Editing a minibinder against UPF0250 protein DW133_05785

A tyrosine stands out from a helix of the target, UPF0250 protein DW133_05785 from Sutterellaceae, offering a ring to pack against and a hydroxyl for hydrogen bonding. Beside it, the site extends across strands that mix hydrophobic and positively charged side chains. All structures and binding effects described here are inferred by computation, and none has been measured.

Target sequence: MTDKQNLIEEQDSLIEFPCDFPIKVMGASVPHFAETIGAAVRELVPDFDPTTITERKSTGNKYTALTVTVRATSRAQLDSIYLMLTSHPLVKIVL

Starting binder sequence: MSKKSKRKKARKEFAEDLLEIFKQRIKYMKMTGGKSPAGMTLEKFAKKAIKAYNIYVVDDEED

This is the structural model for those sequences.
């Protein structure tokens, strides 16, 4: 029983951090949206390179979608990043 | 490229982005024993993705 549980937990504990985790961040199209979000992410992830942010505007240019890929080192770090982004005044949706 | 072709391409690209993110979320949940970042279940993720599509693609098309 214990040996089987340890084997199963060992398989489950093969969670690989660090990992690259893409986050979709959407808001209304405002000047410097990507730069502003990138700076906010760097406050939580100091080695984040904001030049890696890609952006795509909606067809009518009302909205901008960013792809922010972070090198996540822990679940707690990812939780912090998502909480900051969902509370950011420029951000409407975080995926 | 025409306005209609530009809109069709944007819809396809946005849907492909969402699909890729869904795949990565499923992989993440399998790696973490069913836990999601910031308590975002797959149901919450799907609802947000539908909202994002409606705002990004549908609402923008109503010029």
């Amino acid at each position: 029983m214990t040996d089987k549980q340890n084997l199963i937990e060992e398989q489950d504990s093969l969670i690989e951090f660090p990992c690259d985790f893409p986050i979709k961040v959407m808001g209304a199209s405002v000047p410097h949206f990507a730069e502003t979000i990138g700076a906010a992410v760097r406050e939580l992830v100091p080695d984040f390179d904001p030049t890696t942010i890609t952006e795509r505007k909606s067809t009518g240019n009302k909205y901008t979608a960013l792809t922010v890929t972070v090198r996540a080192t822990s679940r707690a770090q990812l939780d912090s990043i998502y909480l900051m982004l969902t509370s950011h005044p420029l951000v409407k949706i975080v995926l | 490229m025409s306005k209609k072709s530009k809109r069709k391409k944007a819809r396809k690209e946005f849907a492909e982005d969402l699909l890729e993110i869904f795949k990565q979320r499923i992989k993440y949940m399998k790696m973490t024993g069913g836990k999601s970042p910031a308590g975002m279940t797959l149901e919450k993720f799907a609802k947000k993705a539908i909202k994002a599509y409606n705002i990004y693609v549908v609402d923008d098309e109503e010029d």

The 63-residue binder meets the target with two helices and their connecting loop. The loop lies over that tyrosine, target Tyr82, while the helices cover the strands. Each candidate is made from the best design so far, called the template, and compared with it. Edits always refer to binder residues.

The first candidate combines p.Tyr28Phe and p.Tyr56Gln. Binder Tyr28 rests against target Phe17, Phe21 and Leu78. Binder Tyr56 covers target Met26, Arg56, Lys57, Ser58 and Ala65, and hydrogen bonds to the Lys57 backbone. It would seem that the pair leaves predicted affinity about where it was, so the template stays. Phe28 keeps target Phe21 and Leu78, while Gln56 keeps Met26 and Ser58 and bonds to the Arg56 backbone. A new salt bridge from binder Glu62 to target Lys62 may offset the lost packing.

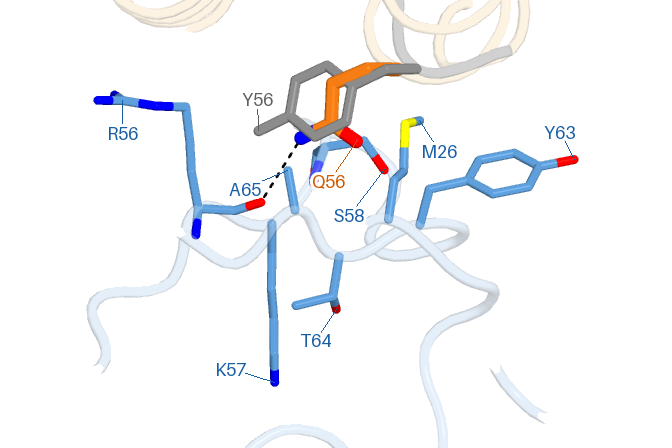
The p.Tyr56Gln edit, with the old side chain in gray, the new one in orange and target residues including Met26, Arg56 and Ser58 in blue. Only one of the repeated predictions is pictured each time, with dashes for its possible hydrogen bonds; a bond that most other predictions lack is treated as absent in the text.

Next come p.Met31Asn and p.Pro37Phe. Met31, ending the binder's first helix, touches target Ile15 and Glu16, and Pro37 in its loop touches target Leu78 and Tyr82. For this variant, we'd expect binding on par with the template's, and neither edit is kept. Asn31 holds only target Ile15, while Phe37 adds Phe21. Binder Arg25 loses its hydrogen bond to target Tyr82, so gains and losses may cancel.

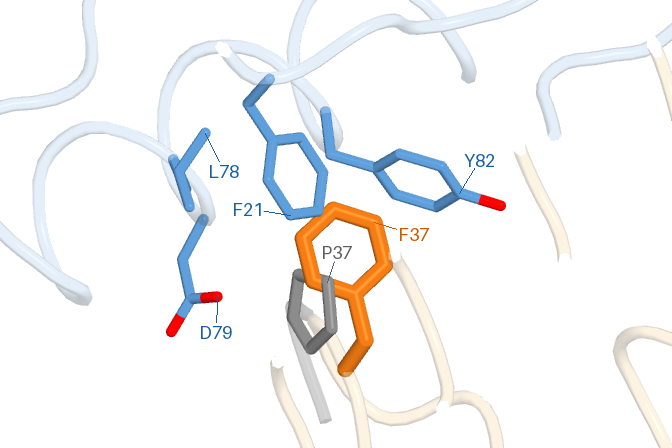
The p.Pro37Phe edit beside target Phe21, Leu78, Asp79 and Tyr82.

Another candidate pairs p.Met31Ala with p.Ala38Leu. The methionine lies against target Ile15 and Glu16, while the loop alanine touches target Tyr82 and bonds through its backbone to Asp79. Within the binder, these changes increase predicted affinity, and both enter the template. Ala31 stays on target Ile15 and forms a hydrogen bond between their backbones. Leu38 preserves the bond to target Asp79 and fits against Asp79, Tyr82 and Leu83. Leucine plausibly covers helix surface that alanine cannot reach, though either edit could contribute.

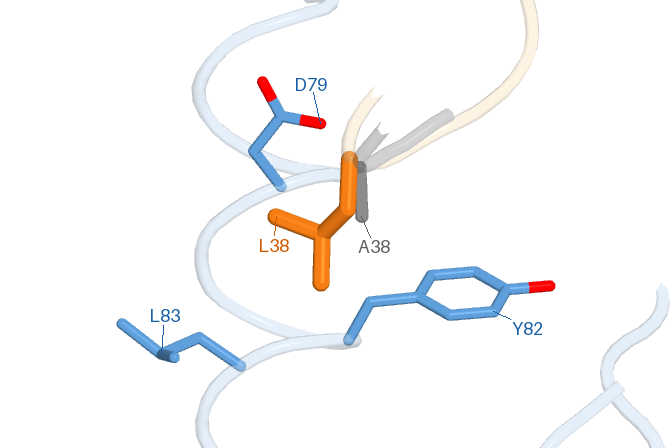
The p.Ala38Leu edit with target Asp79, Tyr82 and Leu83.

Now consider p.Ala10Val with p.Tyr56Trp. Ala10, in the binder's first helix, grazes target Thr59. Tyr56, in the second, contacts target Met26, Lys57 and Ser58 and bonds to the Lys57 backbone. The predicted affinity class for this pair is improved, and both edits carry forward. Val10 meets target Ser58. Trp56 gives up the hydrogen bond but adds target Arg56, Tyr63, Thr64 and Ala65. Its broad ring probably suits this face of the strands, although its share cannot be separated from the valine's.

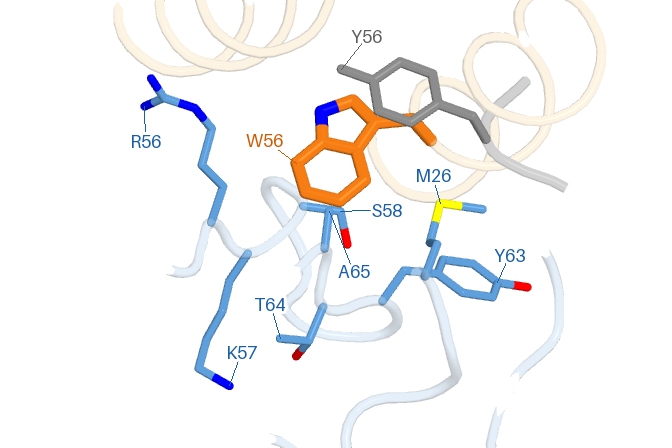
The p.Tyr56Trp edit among target Met26, Arg56 to Ser58 and Tyr63 to Ala65.

The edits p.Arg7Glu and p.Asp60Asn both lie near target Thr59, which binder Arg7 brushes and binder Asp60 leans on. It would seem that they leave predicted affinity lower, and the template stands. Both new residues touch target Thr59, and Asn60 bonds to its backbone. Elsewhere, binder Glu13 stops packing against target Arg56, and binder Lys48 loses a bond to the target Val94 backbone. The altered charges may shift how the helices sit.

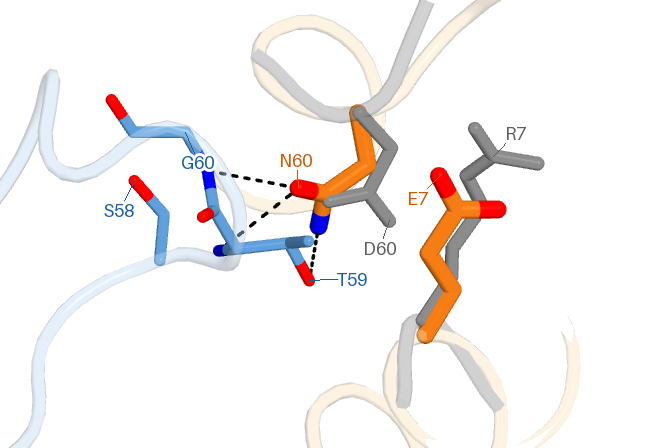
The p.Asp60Asn and p.Arg7Glu edits near target Ser58, Thr59 and Gly60.

The next candidate carries p.Thr32Asn and p.Asp63Gln. Thr32 in the binder's loop contacts target Ile15 and Arg75, and its terminal Asp63 just reaches target Gly60. We'd expect binding stronger than the template's, so both edits are adopted. Asn32 keeps its neighbours and adds a hydrogen bond to target Arg75, while Gln63 has no lasting contact. Nearby, binder Asp60 takes over from Asp59 in bonding to target Ser58. The gain could come from the amide's pairing with arginine or from this rearranged end.

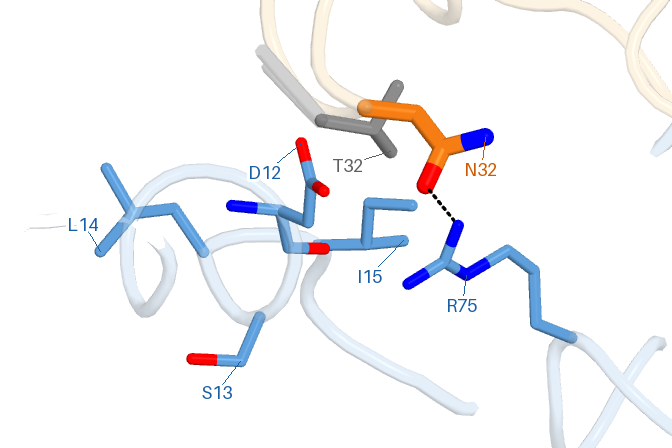
The p.Thr32Asn edit with target Asp12 to Ile15 and Arg75.

In the first helix, p.Gln24Asn accompanies p.Arg25Ile. Binder Gln24 sits on target Phe21 and Pro22. Binder Arg25 lies against target Phe21 and hydrogen bonds to Tyr82 and the backbones of Pro22 and Leu95. These changes decrease the binder's computed affinity and are dropped. Asn24 keeps the same partners, but Ile25 only skims target Phe21. The likeliest cause is the loss of arginine's hydrogen bonds, which a hydrocarbon side chain cannot make.

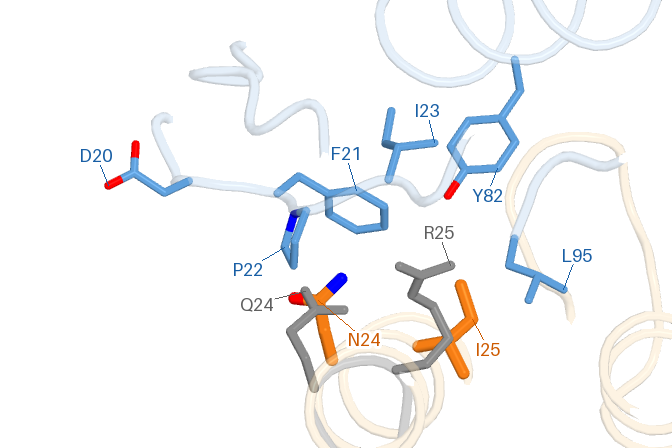
The p.Gln24Asn and p.Arg25Ile edits beside target Phe21, Pro22, Tyr82 and Leu95.

Take p.Leu38Ser together with p.Phe45Met. Binder Leu38 engages target Asp79, Tyr82 and Leu83, and Phe45 in the second helix presses on target Leu95. The predicted affinity class here is severely compromised, and the template is retained. Ser38 touches only target Tyr82, without the backbone bond to Asp79, and Met45 hardly reaches Leu95. Thinning both hydrophobic patches at once probably explains the large drop.

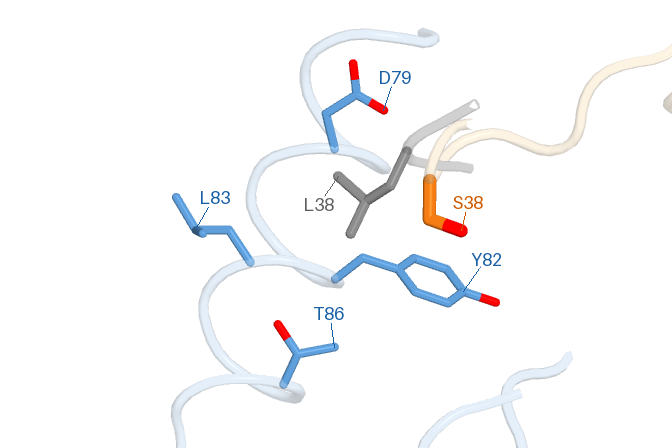
The p.Leu38Ser edit with target Asp79, Tyr82, Leu83 and Thr86.

Within the loop, p.Asn32Ala is combined with p.Pro37Phe. The asparagine touches target Ile15 and bonds to Arg75, and the proline nestles among target Phe21, Leu78 and Tyr82. It would seem that modelled affinity ends up lower, so neither edit is kept. Ala32 makes only glancing contacts. Phe37 trades target Leu78 and Tyr82 for Ile15 and Arg75, and binder Leu38 loses its backbone bond to target Asp79. Since Phe37 was tolerated earlier, the loop's seating may depend on the combination of residues.

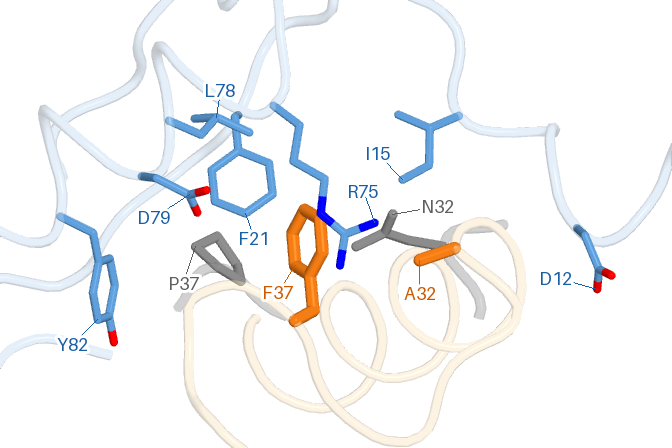
The p.Pro37Phe and p.Asn32Ala edits among target Ile15, Phe21, Arg75, Leu78 and Tyr82.

A further candidate has p.Gln24Thr and p.Glu62Lys. The glutamine rests on target Phe21 and Pro22, and the glutamate bonds through its backbone to target Lys62. We'd expect binding to be about level with the template's, which stays in place. Both replacements preserve those contacts. Threonine apparently supplies enough surface, and a backbone bond can survive a reversal of side-chain charge.

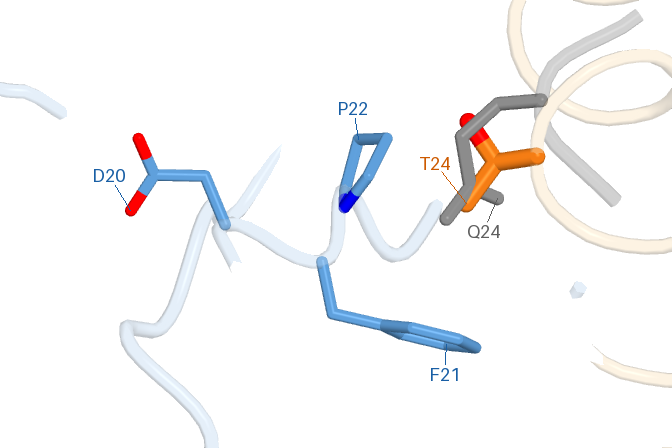
The p.Gln24Thr edit next to target Asp20, Phe21 and Pro22.

Where the first helix meets the loop, p.Ala31Val joins p.Gly33His. The alanine touches target Ile15, and the glycine has no regular partner. These changes do not appreciably alter the binder's predicted affinity and are not adopted. Val31 grazes target Gln11, Leu14 and Ile15, and His33 grazes Gln11. The added bulk seems to find little to grip at this edge.

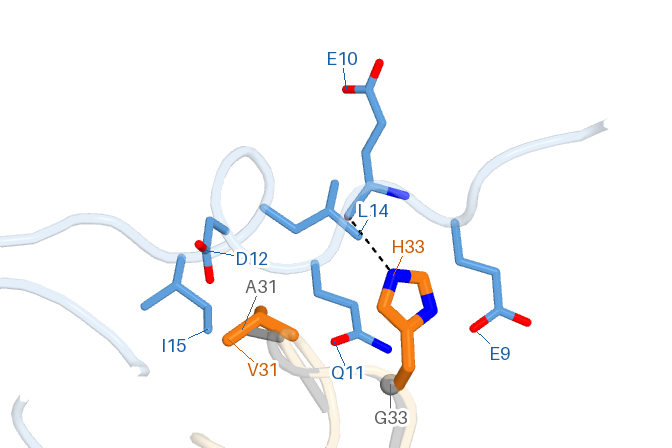
The p.Ala31Val and p.Gly33His edits near target Gln11, Leu14 and Ile15.

Next are p.Leu38Gly and p.Ile55Glu. Binder Leu38 covers target Asp79, Tyr82 and Leu83, while Ile55 in the second helix meets target Met26, Tyr63 and Ile93. The predicted affinity class is compromised, and the template stands. Gly38 keeps only the backbone bond to target Asp79. Glu55 gains a hydrogen bond to target Tyr63 and a salt bridge to Lys92, but leaves Met26 and Ile93. The new polar contacts apparently fail to repay the hydrophobic packing lost at both positions.

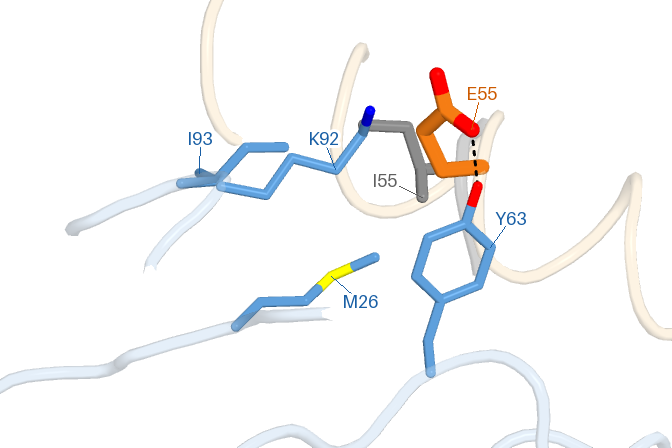
The p.Ile55Glu edit with target Met26, Tyr63, Lys92 and Ile93.

In the second helix, p.Trp56Leu comes with p.Glu61Tyr. The tryptophan spans target Met26, Arg56 to Ser58 and Tyr63 to Ala65, and the glutamate brushes target Thr59. It would seem that the pair leaves predicted affinity far lower, and it is discarded. Leu56 retains target Met26, Ser58 and Ala65 and bonds through its backbone to Thr59, while Tyr61 finds no stable partner. Losing the broad ring is the likely cause, though the tyrosine may play a part.

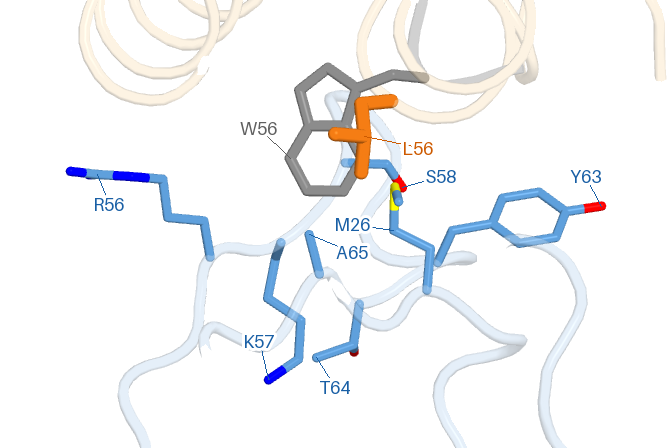
The p.Trp56Leu edit among target Met26, Ser58, Tyr63 and Ala65.

Now p.Leu19Ile is paired with p.Glu62Asn. Leu19, in the binder's first helix, has no consistent target contact, and the glutamate's backbone bonds to target Lys62. For this variant, we'd expect stronger binding than the template's, and both edits carry forward. Ile19 also stays off the target, Asn62 only grazes target Lys62, and binder Phe14 picks up target Met26. These contacts do not readily explain the gain.

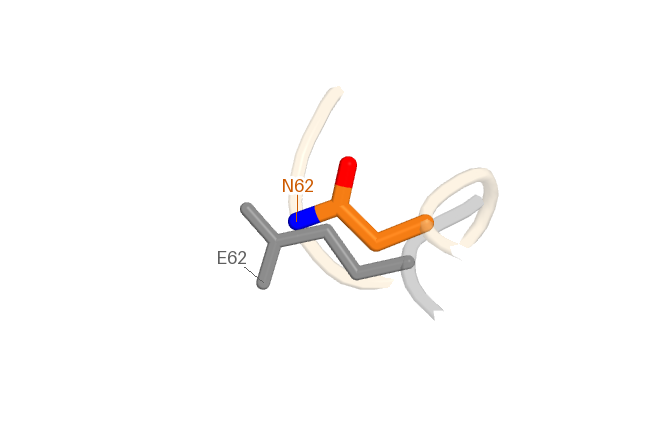
The p.Glu62Asn edit, with no target residue near enough to draw.

The neighbouring edits p.Ala31Asn and p.Asn32His replace residues that both touch target Ile15. In this template, binder Asn32 no longer shows its bond to target Arg75. The changes leave the binder's computed affinity essentially unaltered and are not kept. Asn31 skims target Ser13 and Glu16, while His32 settles against Phe17 and Arg75. One set of edge contacts seems to substitute for another.

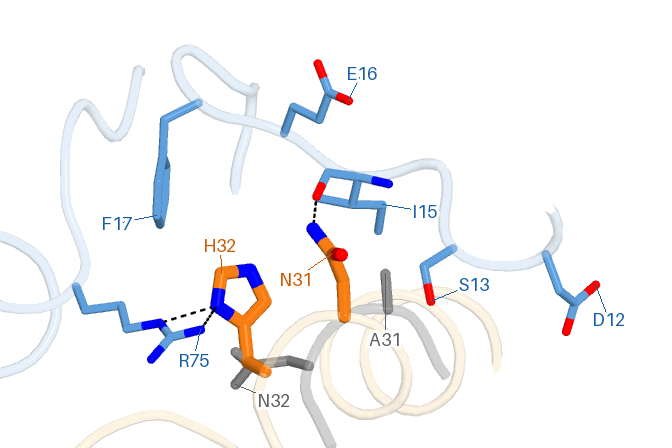
The p.Asn32His and p.Ala31Asn edits beside target Ser13, Ile15, Glu16, Phe17 and Arg75.

Consider p.Gln24Leu with p.Asn62Tyr. The glutamine lies on target Phe21 and Pro22, and the asparagine lightly touches target Lys62. The predicted affinity class is severely compromised, so the template holds. Leu24 keeps the same partners, and Tyr62 bonds through its backbone to target Lys62. Binder Ile21 trades target Pro22 for Lys24, and binder Asn32 loses target Ile15, but such small shifts leave the size of the drop unexplained.

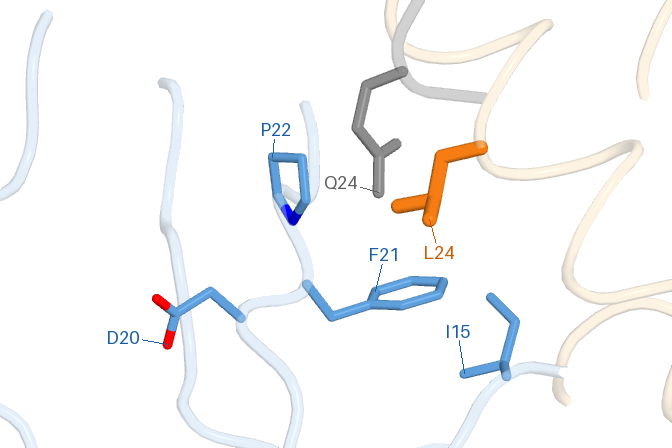
The p.Gln24Leu edit with target Ile15, Asp20, Phe21 and Pro22.

Another candidate combines p.Asn32Val and p.Ala52Pro. The loop asparagine touches target Ile15, and the alanine, within the second helix, sits against target Ile93. It would seem that these edits leave predicted affinity far lower, and neither is kept. The variant cannot be placed reliably on the target, so its contacts are unknown. Proline lacks the backbone hydrogen that a helix needs and probably distorts this one, although the valine cannot be cleared.

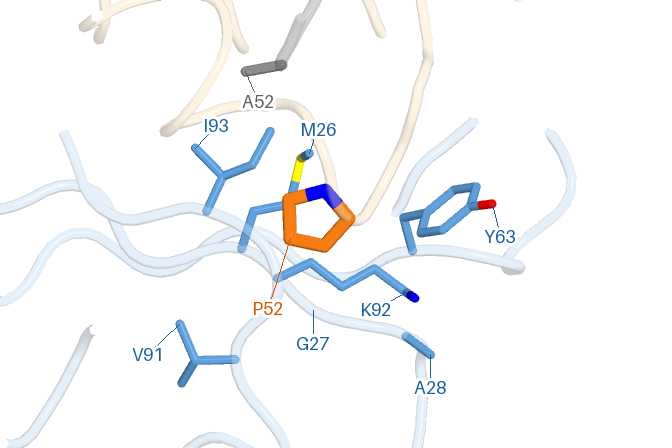
The p.Ala52Pro edit, with the variant laid onto the template's pose, near target Met26, Tyr63 and Ile93.

The best design overall carries p.Ala10Val, p.Leu19Ile, p.Met31Ala, p.Thr32Asn, p.Ala38Leu, p.Tyr56Trp, p.Glu62Asn and p.Asp63Gln. It is predicted to bind far better than the starting design, and its interface is modelled with confidence.

Final binder sequence: MSKKSKRKKVRKEFAEDLIEIFKQRIKYMKANGGKSPLGMTLEKFAKKAIKAYNIWVVDDENQ

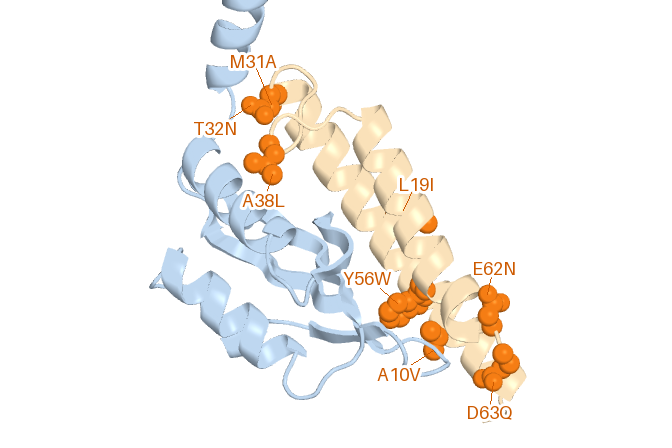
The final complex, with the target in pale blue, the binder in pale orange and side chains that differ from the start as orange spheres.

Against this target, the predictions favor hydrophobic coverage of both helix and strands. That means leucine at binder position 38 against target Tyr82 and Leu83, with its backbone bonded to Asp79, and tryptophan at position 56 across the strands around target Met26 and Tyr63. Binder Val10, Phe14, Tyr28, Pro37, Phe45, Ala52 and Ile55 extend that packing.

They also favor keeping binder Arg25, which bonds to target Tyr82 and nearby backbone. The final model has acidic side chains at binder positions 13 and 17 facing the basic patch of target Lys24 and Arg56, and binder Asp60 bonding to the target loop from Ser58 to Lys62. Binder position 31 needs no more than alanine, while polar residues appear to suit positions 24 and 32.

Because the edits come in pairs, the cautions are inferences. The predictions argue against shrinking binder positions 38 or 56, replacing Gln24 or Arg25 with hydrocarbon side chains, trading hydrophobic packing for charge at position 55, and placing proline within the second helix.